Designing an antibody against an Rrf2 family regulator

The target is a group III Rrf2 family transcriptional regulator from Oxalobacteraceae: MKSSRFAVAAHILVSVEYATRGGEVFLPSTAIATSVNTNPVFVRELLRKLSKAKLVLTKEGKGGGVQLARPASDINLAEIYQAVEEGPVLKHNTRSKDLCCPVSCGMDMVLDPVVSEVEGALLEILRERKLSELVNKIADKTEA

The starting antibody Fv, with heavy (H:) and light (L:) chains each numbered sequentially, is: VH: QVQLQESGPGLVKPSQTLSLTCSFSGFSLSTLFARAGWIRQPSGKGLEWLAYIYWYDNKYYNPSLKSRLTISKDTSKNQVSLKITSVTAADTAVYFCARIQMSSLNYWGQGTLVTVSS VL: DIQMTQSTSSLSASVGDRVTITCRASQRISENLAWYQQKPGKAVKLLIYYASRLRSGVPSRFSGSGSGTDYTLTISSLQQEDFATYFCQQHRGTTITFGQGTKLEIK

Predicted complex (target, then binder):
């Protein structure tokens, strides 16, 4: 199963901004789970990571739910990616190394600079995009 | 296309309760994140927000009027209603319903005039 | 609560003029600001949302700008059909408030 952490996290944050729009209203977590239409345990895991990254605030009890911790115009997509993704997009070979083979022993070392360069470029692209841009594009499509 | 139509009594006597209904077409009030509200405008004056309601029935009211306002919805009829108790001449206005999307009112009804007079 | 002030209640202008209408919030509203046009006998019409985003179908001569507490609506070349009353509106928190309105009249 390919990871959808970034996409689901972005969807969570878009839903919160769409429903609350920078206000003091908390979006019920059940509405988030409905909109994303995925495993509620997974949604709760992502909310915890987003809260740890200071992208959302959560409140328990009556009238509780989720709201953005910062304005959507101040949250970039790289922050979302880094909050929820574990490791780089380009993965290393994680199988046991053959210590007798010089190629097997050296592959991580020779690939690490390439992996780092790709991850850096990905983050650079994401940093230039704001959460508010995603929300505004959805608003534009629904203003029909 | 989204269309909103207000329905109201036209004339209401002082101290009575004013009841308004807004019918939606082209948009369902049961839609996730749906939100609708009421605004009024006394003759020659500005716009005053009264209340709004979320699809999950959470409600917010203008604090200066909150004790007299009740907003509700009937999703089976795709309608939002507003009641204003103990009306006076100050409640004479054109009443609009609107769809709220994020922080703006993107669709408005034509408005219905309500006059409070003996 | 957040008050919205349109300090100018009416403006006189001619067709072709550039017109600017201002709106000030009593506190920062993070671009949660919309502009509306109202003509007598007509439904209120959303022009600009999120401070600067032009609603689909609104002529490009309309633009919005501003941040923090100070916002403006600009009509770059006034047309006959633009004579109307213009309202700003905030919805940052749980409440919605409107400016008093600015009536744009033929000079």
């Amino acid at each position: 199963m390919k990871s959808s952490r970034f996409a689901v996290a972005a969807h969570i944050l878009v839903s919160v901004e769409y429903a609350t729009r920078g206000g003091e209203v908390f979006l019920p977590s059940t509405a988030i789970a409905t909109s994303v239409n995925t495993n509620p345990v997974f949604v709760r895991e992502l909310l915890r990571k987003l809260s740890k990254a200071k992208l959302v605030l959560t409140k328990e009890g009556k009238g509780g739910g989720v709201q953005l911790a910062r304005p959507a115009s101040d949250i970039n997509l790289a922050e979302i990616y880094q909050a929820v993704e574990e490791g780089p997009v380009l993965k290393h070979n994680t199988r046991s190394k053959d210590l007798c083979c010089p190629v097997s022993c050296g592959m991580d070392m020779v690939l690490d600079p390439v992996v780092s360069e790709v991850e850096g470029a990905l983050l650079e692209i994401l940093r230039e995009r704001k959460l508010s841009e995603l929300v505004n594009k959805i608003a534009d499509k629904t203003e029909a | 296309q989204v269309q909103l139509q207000e329905s109201g009594p036209g004339l209401v006597k002082p101290s009575q309760t004013l009841s308004l209904t807004c019918s939606f077409s082209g948009f369902s009030l049961s839609t996730l994140f749906a939100r609708a509200g009421w605004i009024r405008q006394p003759s020659g004056k500005g716009l005053e927000w009264l209340a709004y309601i979320y699809w999950y029935d959470n409600k917010y009211y203008n604090p200066s009027l909150k004790s007299r306002l009740t907003i509700s919805k009937d999703t089976s009829k795709n309608q939002v209603s507003l009641k204003i108790t103990s009306v006076t001449a100050a409640d004479t206005a054109v009443y609009f319903c609107a769809r709220i999307q994020m922080s703006s009112l993107n669709y408005w009804g034509q408005g219905t005039l309500v006059t409070v007079s003996s | 609560d957040i008050q919205m002030t349109q300090s100018t209640s009416s403006l006189s202008a001619s067709v072709g003029d550039r017109v600017t209408i201002t709106c000030r919030a009593s506190q920062r509203i993070s671009e949660n600001l919309a502009w509306y046009q109202q003509k007598p006998g007509k439904a209120v019409k959303l022009l600009i949302y999120y401070a600067s985003r032009l609603r689909s179908g609104v002529p490009s001569r309309f633009s919005g700008s501003g941040s923090g507490t100070d916002y403006t609506l600009t009509i770059s070349s006034l047309q006959q059909e633009d004579f109307a009353t213009y309202f700003c509106q905030q919805h940052r928190g749980t409440t919605i408030t409107f400016g008093q309105g600015t009536k744009l009249e033929i000079k």

All structures and binding effects here are computed predictions, not measurements.

1. What does H:Y56F/H:S103F do to the starting design? H:Tyr56 in CDR-H2 rests on the target's Pro28, and H:Ser103 in CDR-H3 lies against the target's Arg21. Predicted binding is far weaker, and the model finds no reliable pose. The lost hydroxyl or the added bulk beside Arg21 could be responsible.

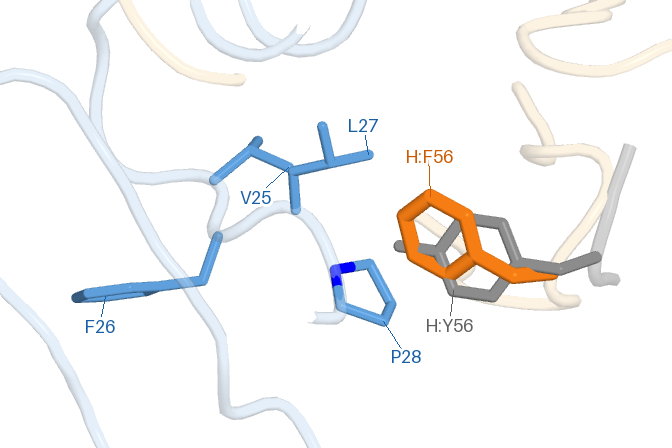
H:Y56F near Leu27 and Pro28, with the old side chain gray, the new one orange and target residues blue. The close-ups each come from a single predicted structure, whose polar contacts are dashed; only those that persist from model to model count as bonds in the text.

2. How does H:F33T/L:Y49N fare? H:Phe33 in CDR-H1 nestles among target residues Ser15, Tyr18, Ala19, Leu27 and Ser35, while framework residue L:Tyr49 hydrogen-bonds to the target's Asp140 and touches Glu143. By the model, this design is much less likely to bind. No dependable structure emerges, but threonine is plausibly too small to fill the ring's largely hydrophobic site.

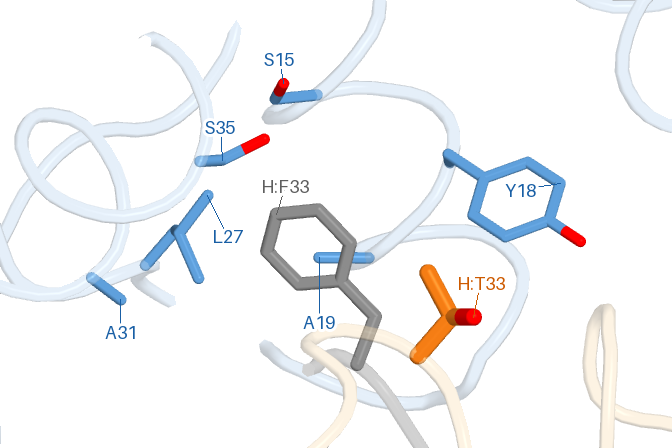
H:F33T among the target's Ser15, Tyr18, Ala19, Leu27 and Ser35.

3. What happens with H:Y56N/H:M102I? H:Tyr56 covers the target's Pro28, and H:Met102 in CDR-H3 lies against its Tyr18, Arg21 and Ala139. The pair is predicted to be harmless but no real gain, so it is not kept. H:Asn56 only grazes Pro28, while H:Ile102 retains Tyr18 and Arg21 and trades Ala139 for Val135. Another hydrophobic side chain can apparently stand in for methionine.

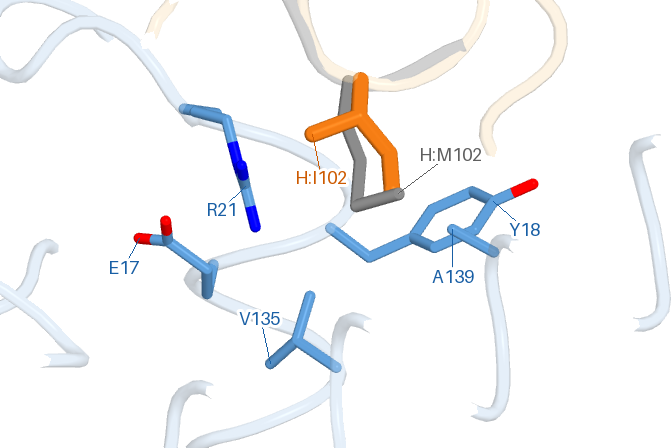
H:M102I beside the target's Tyr18, Arg21, Val135 and Ala139.

4. What comes of H:Y107N/L:N32Q? Both positions are peripheral: H:Tyr107 in CDR-H3 brushes the target's Ala144, and L:Asn32 in CDR-L1 brushes its Arg21. Predicted affinity falls. L:Gln32 hydrogen-bonds to the Arg21 backbone, but H:Asn107 makes no lasting contact, and the antibody shifts, losing heavy-chain packing against the target's Tyr18, Val25 and Ala31. Those losses probably outweigh the new bond.

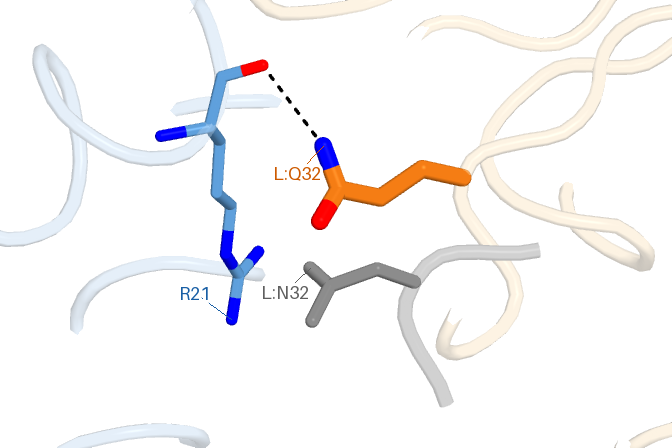
L:N32Q next to the target's Arg21.

5. How do the charged replacements H:M102E/L:Y49R play out? H:Met102 touches the target's Tyr18, Arg21 and Ala139, and L:Tyr49 meets its acidic Asp140 and Glu143. Together they are predicted to be harmful. Salt bridges do form, from H:Glu102 to Arg21 and from L:Arg49 to both acids, yet other binder residues lose packing against the target's Tyr18, Ala31 and Asn136. The new charge pairs may not repay that loss and the cost of shedding water.

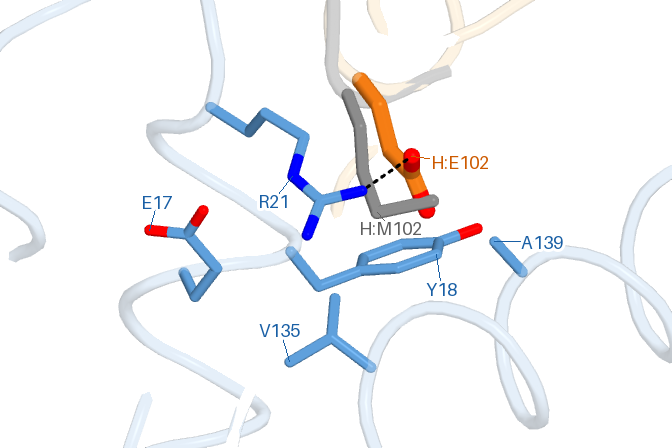
H:M102E near the target's Glu17, Tyr18 and Arg21.

6. What is the effect of L:N32S/L:R53N? L:Asn32 skims the target's Arg21, while L:Arg53 in CDR-L2 leans on its Asn136 and forms a salt bridge with Asp140. Predicted affinity falls sharply, and the antibody can no longer be placed with confidence. Losing the salt bridge is a likely cause, since asparagine is short and neutral, though L:N32S may contribute.

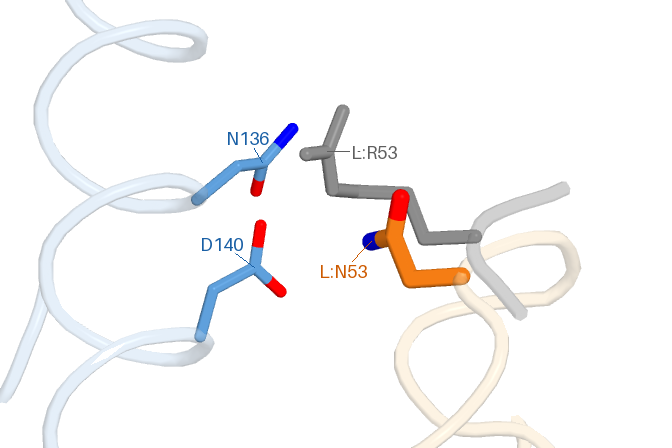
L:R53N opposite the target's Asn136 and Asp140.

7. Where does L:Y50Q/L:G93Y lead? L:Tyr50 in CDR-L2 sits against the target's Arg21 and Asn136, and L:Gly93 in CDR-L3 hardly reaches its Gly23 and Glu24. Predicted binding is stronger, making this the best design so far, and both replacements carry forward. L:Gln50 lies along Arg21 and hydrogen-bonds to it, while L:Tyr93 makes a backbone-to-backbone hydrogen bond with Gly23. L:His91 now meets the target's Gly22, although H:Ser103 loosens from Arg21. The pair seems to fit this target loop better, with glycine leaving its backbone accessible.

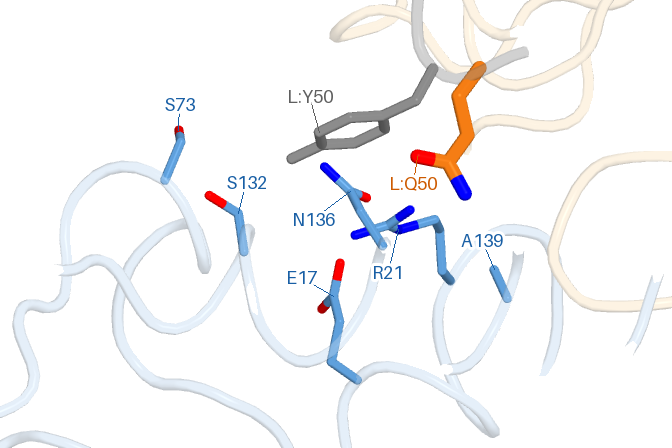
L:Y50Q near the target's Arg21 and Asn136.

8. What does H:Y54M/H:Y56W do on this new background? In CDR-H2, H:Tyr54 now touches the target's Glu24 and hydrogen-bonds to its backbone, while H:Tyr56 bonds to Glu24 and rests on Pro28. The design is less likely to bind, by the model. H:Trp56 covers the target's Leu27 and Pro28, but H:Met54 only grazes Ala19 and Val25. Neither keeps a bond to Glu24, which suggests that hydrophobic contact is a poor substitute for the tyrosine hydroxyls.

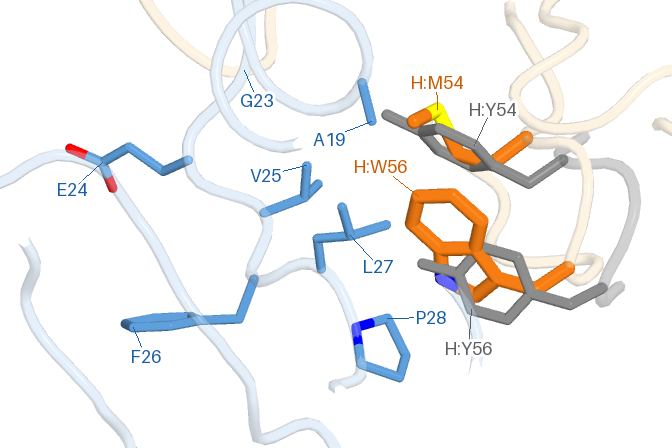
H:Y54M/H:Y56W around the target's Glu24, Val25, Leu27 and Pro28.

9. What about polar replacements at the same positions, H:Y54R/H:Y56N? Again the outgoing tyrosines both hydrogen-bond to the target's Glu24, and H:Tyr56 also touches Pro28. Predicted binding is much weaker, with no trustworthy pose to inspect. H:Y56N is tolerated in design 3, which casts suspicion on the arginine, but that earlier background has no bond between H:Tyr56 and Glu24 to lose.

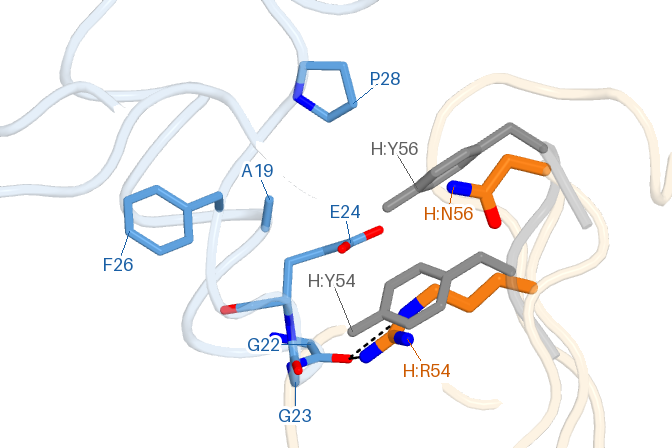
H:Y54R/H:Y56N near the target's Gly23, Glu24 and Pro28.

10. How does the model respond to H:S103D/L:Y49L? H:Ser103 now just skims the target's Arg21 and Gly22, while L:Tyr49 bonds to its Asp140 and touches Glu143. Predicted affinity rises, and both replacements join the best design so far. H:Asp103 lies against Arg21, forming a salt bridge and a backbone-to-backbone hydrogen bond. L:Leu49 has no consistent target contact. Elsewhere, H:Arg99 and L:Glu31 gain hydrogen bonds to the target's Thr142 and Arg21 respectively, and L:Gln50 moves its bond from Arg21 to Asn136. Pairing a short acid with Arg21 is the likeliest benefit, though neither replacement is tested alone.

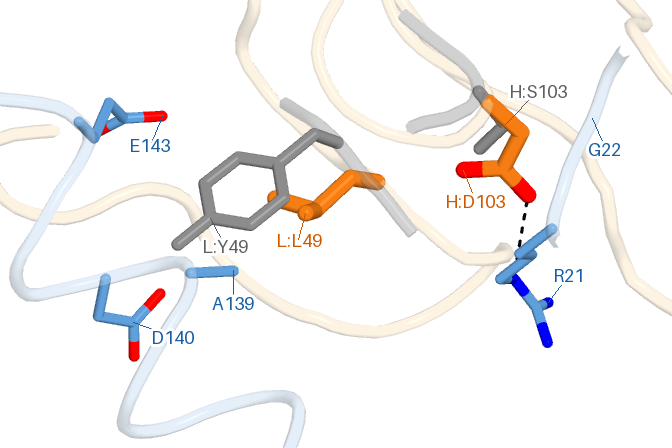
H:S103D/L:Y49L with the target's Arg21, Asp140 and Glu143.

11. What follows from L:R53Y/L:H91D? L:Arg53 touches the target's Asn136 and pairs with Asp140, and L:His91 in CDR-L3 sits on its Gly22. The combination is predicted to be very harmful. L:Tyr53 keeps Asn136 but offers Asp140 only a neutral hydrogen bond. L:Asp91 bonds to the target's Gly23 backbone, while L:Tyr93 loses its own bond there and H:Arg99 releases Thr142. As in design 6, removing the positive charge facing Asp140 may be costly.

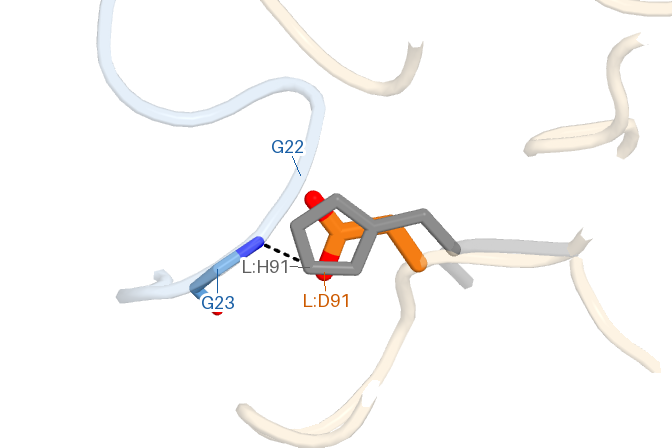
L:H91D beside the target's Gly22 and Gly23.

12. How does H:R35M/H:Y60H compare? H:Arg35 in CDR-H1 lightly brushes the target's Arg21, Gly22 and Gly23, and H:Tyr60 in CDR-H2 touches and hydrogen-bonds to its Glu24. Predicted affinity falls steeply. H:Met35 settles against Gly22, but H:His60 has no stable contact, H:Asp103 loses its salt bridge and H:Gln101 stops packing against the target's Tyr18. Histidine may be too short to reach Glu24, and the arginine may help position CDR-H3.

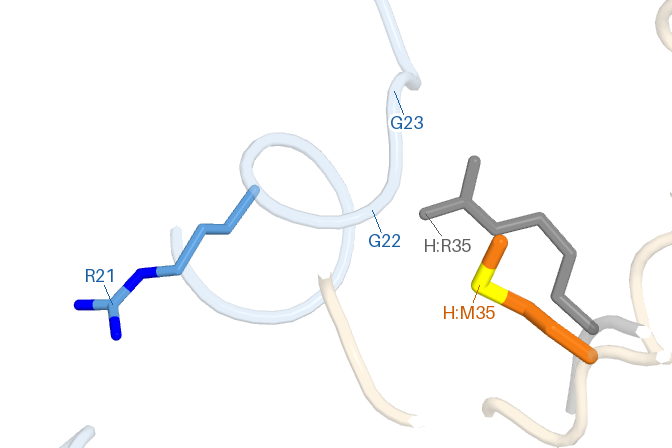
H:R35M near the target's Arg21, Gly22 and Gly23.

13. What do the hydrophobic replacements H:Q101L/L:Y93V bring? H:Gln101 in CDR-H3 hydrogen-bonds to the target's Tyr18, Thr142 and Ala139 backbone, and L:Tyr93 pairs backbones with its Gly23. By the model, the design is far less likely to bind, and its pose is uncertain. Leucine cannot make glutamine's side-chain hydrogen bonds, which probably matters, although branched valine might also distort CDR-L3.

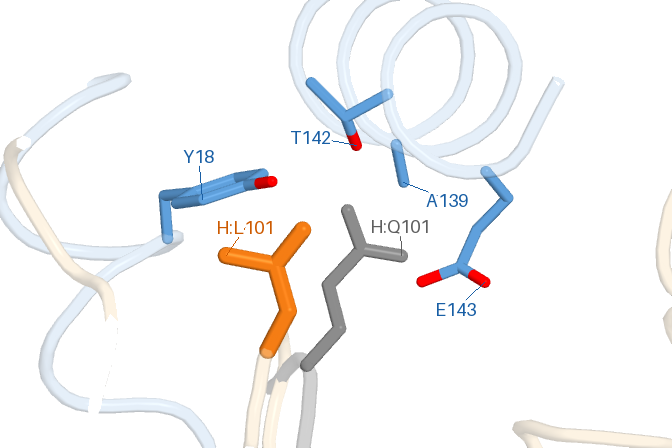
H:Q101L among the target's Tyr18, Ala139 and Thr142.

14. What happens with H:N58G/L:Y93W? H:Asn58 in CDR-H2 hydrogen-bonds to the target's Glu24, and L:Tyr93 holds its Gly23 through the backbone. Predicted binding is about the same, so the best design so far stands. H:Gly58 loses touch with the target, while L:Trp93 keeps the backbone bond and adds contact with Val25. Both changes may be minor, or a loss and a gain may cancel.

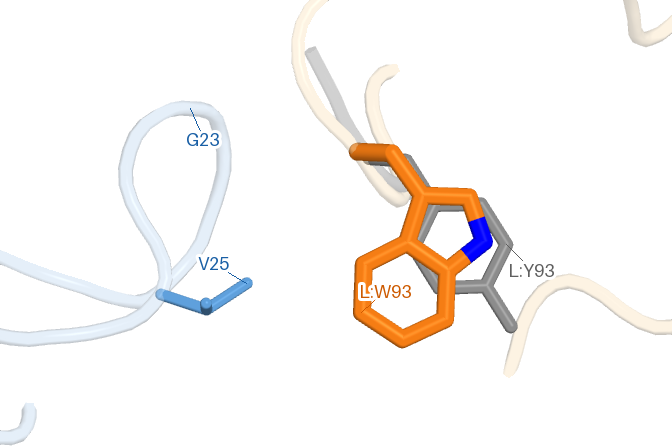
L:Y93W beside the target's Gly23 and Val25.

The overall best is design 10, carrying H:S103D/L:Y49L/L:Y50Q/L:G93Y. Its interface is confidently modelled, and its predicted binding is far stronger than at the start.

Its sequence is: VH: QVQLQESGPGLVKPSQTLSLTCSFSGFSLSTLFARAGWIRQPSGKGLEWLAYIYWYDNKYYNPSLKSRLTISKDTSKNQVSLKITSVTAADTAVYFCARIQMDSLNYWGQGTLVTVSS VL: DIQMTQSTSSLSASVGDRVTITCRASQRISENLAWYQQKPGKAVKLLILQASRLRSGVPSRFSGSGSGTDYTLTISSLQQEDFATYFCQQHRYTTITFGQGTKLEIK

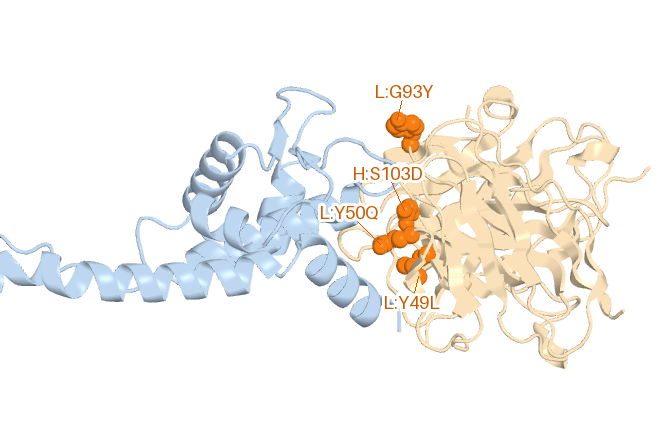
The whole final complex, with the target pale blue, the binder pale orange and side chains that differ from the start as orange spheres.

What does this target want from a binder? Because the replacements come in pairs, preferences at single positions are inferences. The predictions favor a polar grip on the target loop from Arg21 to Glu24. H:Asp103 and L:Gln50 meet Arg21, an aromatic residue at L:93 bonds to Gly23 through its backbone, and H:Tyr54, H:Tyr56 and H:Tyr60 supply hydrogen bonds to Glu24.

On the target's helices, the predictions favor the ring of H:Phe33 near Tyr18 and Ala19, a hydrophobic residue such as methionine or isoleucine at H:102, and the amide of H:Gln101 between Tyr18 and Thr142. The positive charges of L:Arg53 and L:Arg55 complement Asp140 and Glu143, while L:49 need not touch the target.

The predictions disfavor designs that shrink H:Phe33, neutralize L:Arg53, make H:Gln101 hydrophobic, put a bulky ring at H:103 or remove tyrosines bonded to Glu24. They also caution against adding a salt bridge or hydrogen bond at the expense of packing around the target's Tyr18.